Biochemist: Which surface does the binder cover on this target, a DUF488 family protein from Bacilli?

Target: MIQKKRIYDQYLADSDGKRILVDRLWPRGVKKSDAHVDDWAKALAPSNGLRKAWHQGDIDYSRFAQDYQKELSESDDAQAYCQKLLDWESQGTVTLLYAAKNQEENHVLVLMDYLDQFNKETEK

Starting binder: QQEEELRRRIRRIIRRHIRIMRRVYEMAKKRGNRRAAEEMLARIAKRLLRRLRREIEREIREYLAAQQ

Computed backbone of the complex, before any changes:
């Protein structure tokens, strides 16, 4: 299963499984030795330009989601990382870590939707 | 002309899948456990081959439909 968790929330060793950070920048106030991050997937983070456009209000969430999924689809590194994530998911839980406070509109929700679609296209 | 276009699309699909597989291999090497990396590569390669087949089949179907 793939789930999301803010990196500031409690680490649950028994249930978190593989903990994958999907932010471009390391979260403020988090010591790497304390974070229990198994891998830092910078390739899955939205580009700086796209992140800035959304945070500044130049585009809405719907447009952000479309453009971010396009970035994922066009990046060979992101595509390879998606394959790695799905392989880990087949063996256990994957927890996507992020810093954003907004729980209704964030890039991790978009990424999770993308991974669901990506998995269905790979299966017959 | 349409056949040449089909060939170009198929070559592009194949080349892209090879690039993705190389990137998976590079990521797997960072793990340190060779056997686990090889097993992951084998599972992912099977998945990528299924995607490649589906994409090529889709291109062929669209080409044949355009001949109607």
């Amino acid at each position: 299963m793939i789930q999301k968790k803010r990196i500031y929330d409690q680490y649950l060793a028994d249930s978190d499984g593989k903990r994958i950070l999907v932010d471009r920048l390391w979260p403020r106030g988090v010591k790497k030795s304390d974070a229990h991050v198994d891998d830092w997937a910078k390739a899955l983070a939205p580009s700086n330009g796209l992140r800035k456009a959304w945070h500044q209000g130049d585009i809405d969430y719907s447009r952000f989601a479309q453009d971010y999924q396009k970035e994922l689809s066009e990046s060979d590194d992101a595509q390879a990382y998606c394959q790695k994530l799905l392989d880990w998911e087949s063996q256990g839980t994957v927890t996507l870590l992020y810093a954003a406070k907004n729980q209704e509109e964030n890039h991790v929700l978009v990424l999770m939707d993308y991974l669901d679609q990506f998995n269905k296209e790979t299966e017959k | 002309q349409q056949e040449e276009e089909l060939r170009r699309r198929i070559r592009r699909i194949i080349r892209r899948h090879i690039r993705i597989m190389r990137r998976v291999y590079e990521m797997a090497k960072k793990r340190g456990n060779r056997r686990a990396a090889e097993e992951m590569l084998a599972r992912i390669a099977k998945r990528l081959l299924r995607r490649l087949r589906r994409e090529i089949e889709r291109e062929i179907r669209e080409y044949l439909a355009a001949q109607q």

Structural biologist: Two binder helices cover the acid-rich stretch from Ser73 to Asp87, mostly helical, and the C-terminal end from Phe118 onward. Every structure and binding effect here is computed, not measured.

Biochemist: The first trial changes binder arginine 16 to leucine, isoleucine 20 to leucine, methionine 40 to arginine and arginine 43 to threonine. What do the originals touch?

Structural biologist: On the target, Arg16 bonds to Ser73's backbone and Asp76, Ile20 rests on Asp76, Gln79 and Ala80, Met40 meets Lys84 and Asp87, and Arg43 pairs with Asp87. The variant is predicted to bind far worse, with no reliable placement. Losing salt bridges at both ends of that helix may be responsible.

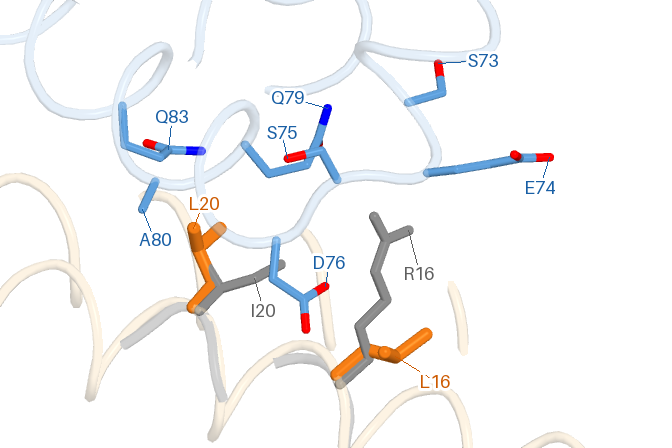
Arginine 16 to leucine and isoleucine 20 to leucine, overlaid on the earlier pose near Ser73, Asp76 and Ala80, with old side chains gray, new ones orange and target residues blue. In every panel, a dashed line is a polar contact in that particular model; the discussion ignores those that don't recur across predictions.

Biochemist: What about arginine 16 to glutamine, isoleucine 20 to valine, lysine 30 to glutamate and arginine 54 to asparagine?

Structural biologist: Binder Lys30 has no lasting contact, while Arg54 hydrogen-bonds to the backbone of target Glu121 and Glu123. The set is expected to help and becomes the baseline. Gln16 keeps the Ser73 bond, Val20 keeps isoleucine's partners, and Asn54 bonds to Glu121's backbone and touches Lys124. Shorter side chains apparently suffice, though no edit can be singled out.

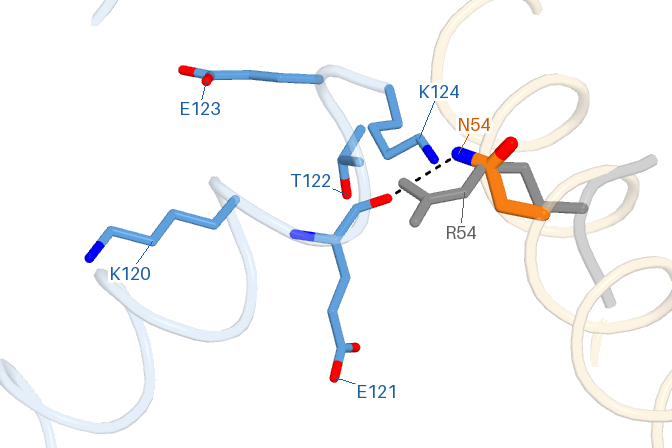
Arginine 54 to asparagine, beside target Glu121, Glu123 and Lys124.

Biochemist: And arginine 47 to tyrosine, in the second helix?

Structural biologist: Arg47 lies against target Gln83 and Thr122. The edit is predicted to weaken binding greatly. Tyrosine keeps only Thr122, although binder Arg50 gains contacts with the target's tail. A rigid ring may bridge this gap poorly.

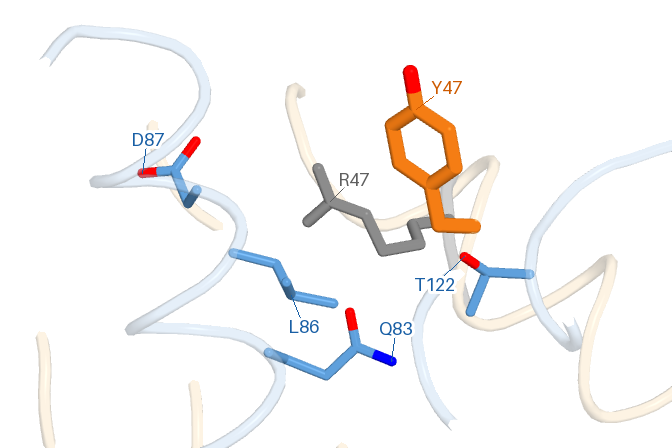
Arginine 47 to tyrosine, near target Gln83 and Thr122.

Biochemist: Next, methionine 40 to tryptophan with glutamate 55 to leucine?

Structural biologist: Met40 now touches just target Lys84, and Glu55 has no steady partner. This pair is predicted to bind far better and becomes the baseline. Trp40 lies on Lys84, Leu55 packs against target Glu121, and binder Arg51 gains Gln79 and Glu121. Both new side chains plausibly cover the carbon stems of charged residues, and removing Glu55 may relieve repulsion from Glu121.

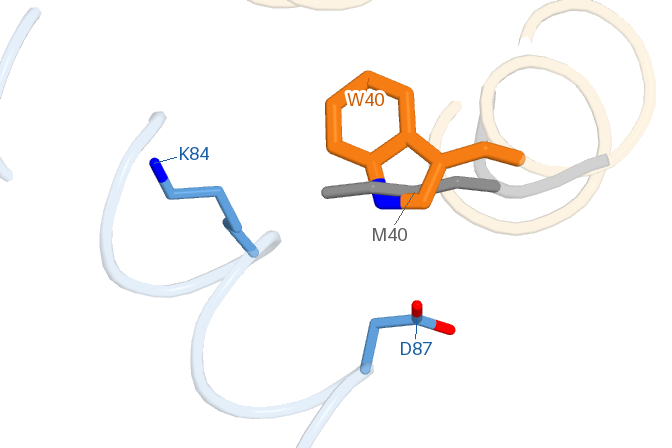
Methionine 40 to tryptophan, beside target Lys84 and Asp87.

Biochemist: How about arginine 23 to proline, isoleucine 44 to leucine, arginine 51 to isoleucine and leucine 55 to methionine?

Structural biologist: On the target, Arg23 pairs with Asp76 and Asp77, Ile44 covers Gln83 and Asp87, Arg51 engages Gln79, Phe118 and Glu121, and Leu55 touches Glu121. These edits are expected to hurt badly, and no trustworthy complex emerges. Proline probably distorts the first helix, and the arginines' salt bridges cannot form.

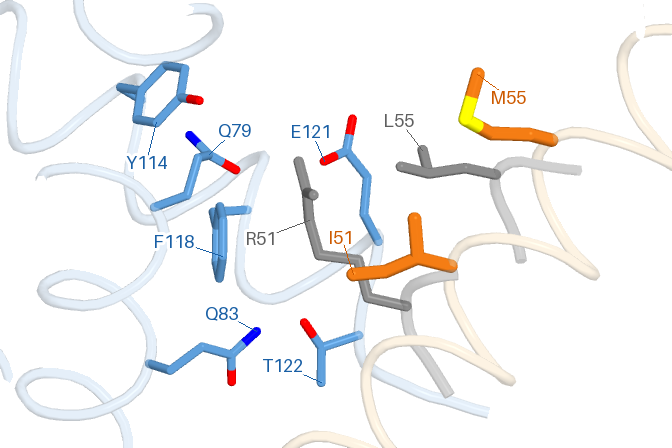
Arginine 51 to isoleucine and leucine 55 to methionine, overlaid on the earlier pose near target Gln79, Phe118 and Glu121.

Biochemist: Suppose it is arginine 23 to tyrosine with leucine 55 to valine?

Structural biologist: Starting from those same aspartate and Glu121 contacts, the binder is predicted to bind much worse. Tyr23 touches target Asp76, Asp77 and Ala80 without salt bridges, and Val55 only grazes Glu121. Either loss could matter.

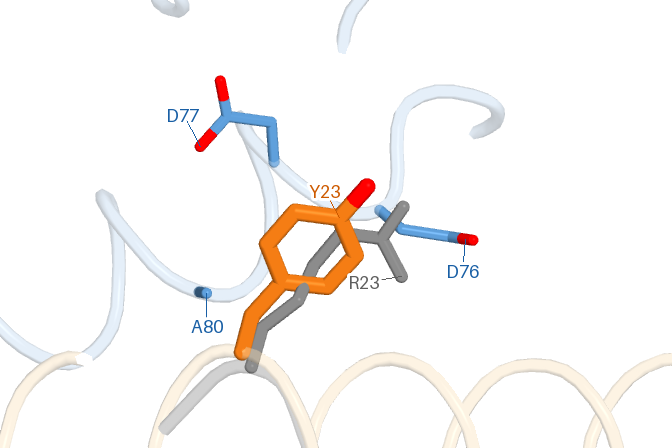
Arginine 23 to tyrosine, near target Asp76, Asp77 and Ala80.

Biochemist: And leucine 55 to alanine alone?

Structural biologist: This tests the leucine against target Glu121, and it is predicted to weaken binding. Alanine makes no lasting contact, suggesting that leucine's reach contributes something beyond removing the original negative charge.

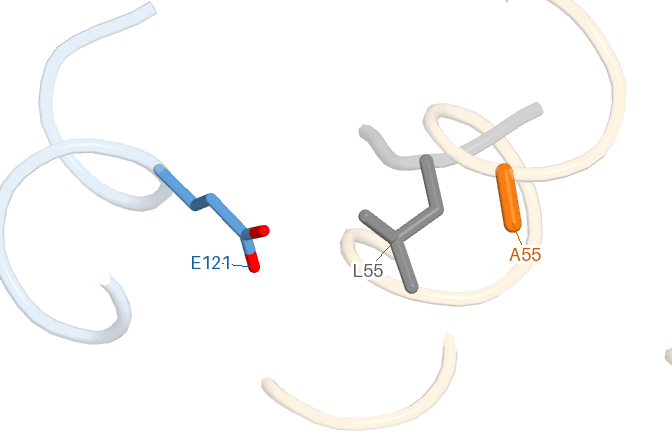
Leucine 55 to alanine, beside target Glu121.

Biochemist: What does isoleucine 44 to arginine do?

Structural biologist: Ile44 packs over target Gln83 and Asp87, and replacing it is expected to hurt greatly. Arginine adds hydrogen bonds to Gln83 and a salt bridge to Asp87, but binder Arg53, Asn54 and Leu55 lose contacts with the target's C-terminal end. Accommodating the longer side chain may shift the whole helix.

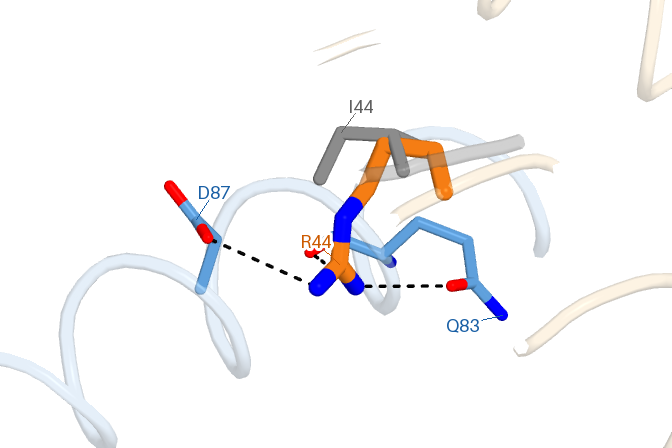
Arginine 44 replacing isoleucine, near target Gln83 and Asp87.

Biochemist: Then arginine 19 to tyrosine with leucine 55 to isoleucine?

Structural biologist: Arg19 forms a salt bridge with target Asp76, while Leu55 rests on Glu121. The pair is predicted to weaken binding sharply. Tyr19 still touches Asp76 but cannot pair charges, and Ile55 scarcely reaches Glu121. Their separate costs are unclear.

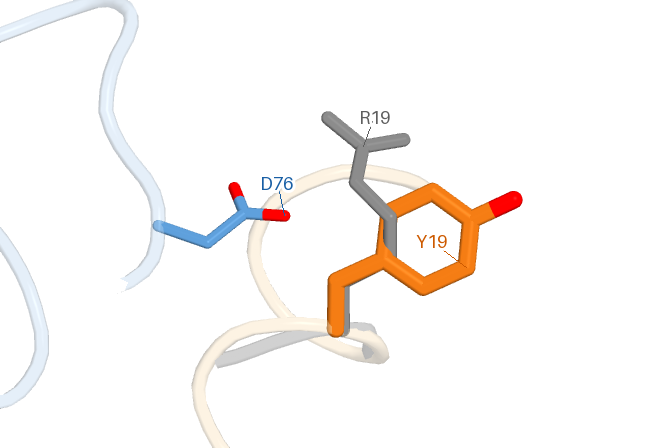
Arginine 19 to tyrosine, beside target Asp76.

Biochemist: What about arginine 23 to alanine by itself?

Structural biologist: Arg23 bridges target Asp76 and Asp77, and without it the binder is predicted to bind far worse. Alanine merely brushes Asp77 and Ala80, and distant contacts with Glu121 and Glu123 also go. This arginine seems to anchor the overall pose.

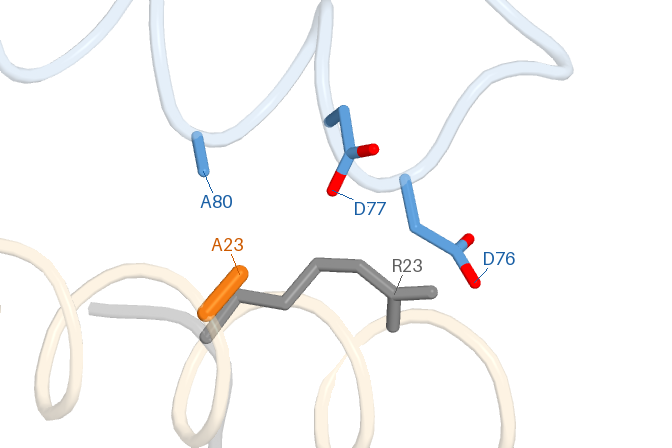
Arginine 23 to alanine, near target Asp76, Asp77 and Ala80.

Biochemist: And asparagine 54 to aspartate?

Structural biologist: Asn54 hydrogen-bonds to the backbone of target Glu121 and Glu123. The edit is expected to hurt a great deal. Aspartate hardly touches Glu121 or Thr122, and binder Arg51 and Leu55 lose their packing on Glu121. Despite its similar shape, aspartate lacks the amide's hydrogen-bond donor and probably repels the glutamates.

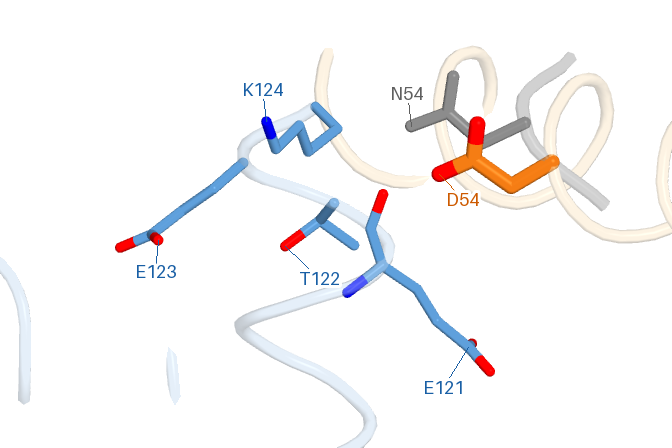
Asparagine 54 to aspartate, near target Glu121, Thr122 and Glu123.

Biochemist: How does leucine 48 to methionine fare?

Structural biologist: Leu48 sits against target Gln83. The edit is predicted to strengthen binding and joins the baseline. Methionine keeps that partner, while binder Met27 regains target Lys84 and Arg51 regains Thr122. A flexible, unbranched side chain may let the helices settle more closely.

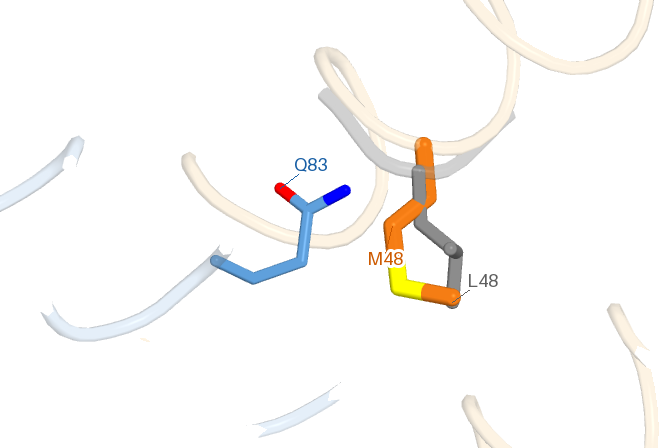
Leucine 48 to methionine, beside target Gln83.

Biochemist: Take valine 20 to alanine, arginine 47 to methionine, arginine 51 to lysine and asparagine 54 to aspartate.

Structural biologist: On the target, Val20 covers Asp76, Gln79 and Ala80, Arg47 touches Thr122, Arg51 spans Gln79, Phe118, Glu121 and Thr122, and Asn54 holds the tail's backbone. The variant is predicted to bind much worse, and its position is uncertain. Asp54 is unfavorable alone, so the other edits cannot be judged.

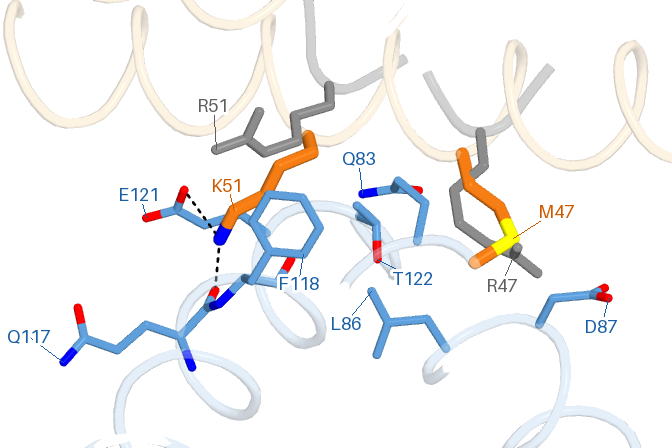
Arginine 51 to lysine and arginine 47 to methionine, near target Gln83, Phe118, Glu121 and Thr122.

Biochemist: What of valine 20 to leucine, isoleucine 44 to methionine, arginine 50 to tyrosine and arginine 58 to leucine?

Structural biologist: Val20 and Ile44 pack on the target helix, Arg50 bonds to target Thr122's backbone and lies along Glu123 and Lys124, and Arg58 pairs with Glu121. The combination is expected to hurt severely, leaving no dependable binding arrangement. Removing positive charge near the acidic tail is one possible cause, altered packing another.

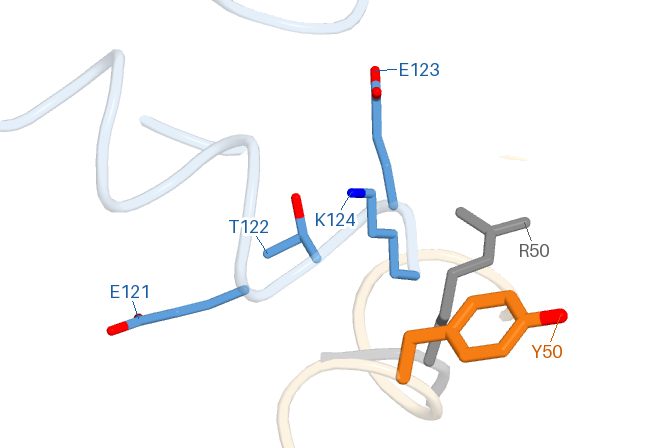
Arginine 50 to tyrosine, beside target Thr122, Glu123 and Lys124.

Biochemist: And glutamine 16 to serine?

Structural biologist: Gln16 hydrogen-bonds to target Asp76 and the backbone of Ser73. With serine, the binder is predicted to bind worse. It holds neither partner, presumably being too short, and binder Arg51 loses its bond to target Gln79.

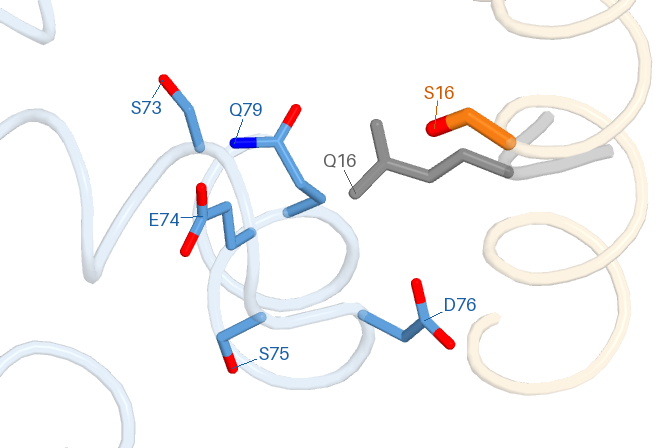
Glutamine 16 to serine, near target Ser73 and Asp76.

Biochemist: How about valine 20 to glutamate, valine 24 to alanine, arginine 47 to asparagine and asparagine 54 to glutamine?

Structural biologist: Both valines touch target Ala80, Arg47 meets Thr122, and Asn54 bonds to the tail. These edits are predicted to weaken binding greatly, and no credible pose results. Glutamate beside target Asp76 is a likely problem, though the trial cannot isolate it.

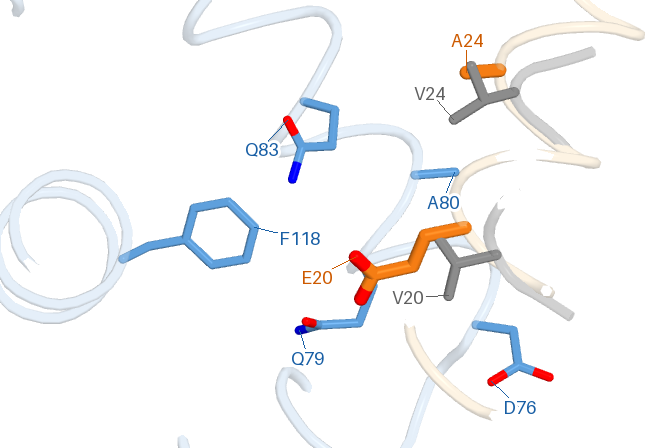
Valine 20 to glutamate and valine 24 to alanine, overlaid on the earlier pose near target Asp76, Gln79 and Ala80.

Biochemist: Which design comes out best overall?

Structural biologist: The baseline carrying Gln16, Val20, Glu30, Trp40, Met48, Asn54 and Leu55. It is predicted to bind far better than the start, with a confidently modelled interface.

Final binder: QQEEELRRRIRRIIRQHIRVMRRVYEMAKERGNRRAAEEWLARIAKRMLRRLRNLIEREIREYLAAQQ

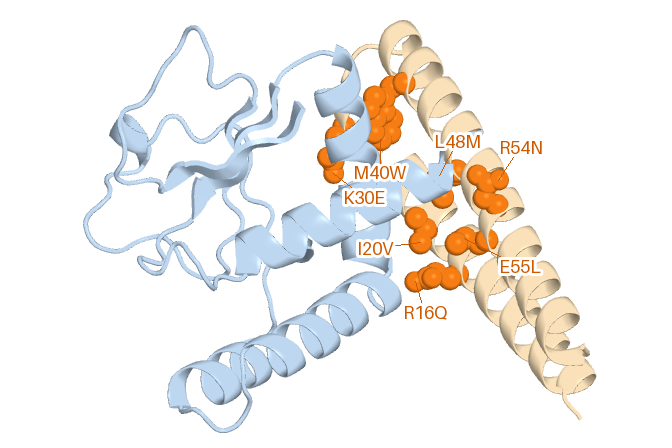
The final complex, with the target pale blue, the binder pale orange and side chains differing from the start as orange spheres.

Biochemist: So what does this target want from a binder?

Structural biologist: The predictions favor arginines facing its acids, most clearly binder Arg23 at Asp76 and Asp77. Arg19, Arg43, Arg51 and Arg58 also make salt bridges, but are never tested alone. Amides at binder positions 16 and 54 suit the target's backbone, and arginine at 47 is preferred to tyrosine beside Thr122.

Between these polar anchors, the models favor nonpolar packing: binder valines 20 and 24 over Ala80, Trp40 on Lys84, Ile44 and Met48 on Gln83, and Leu55 against Glu121. They argue against negative charge near the acidic tail, side chains too short to reach at 16, 23 or 55, and arginine at 44, where new local bonds come with lost contacts farther along the helix.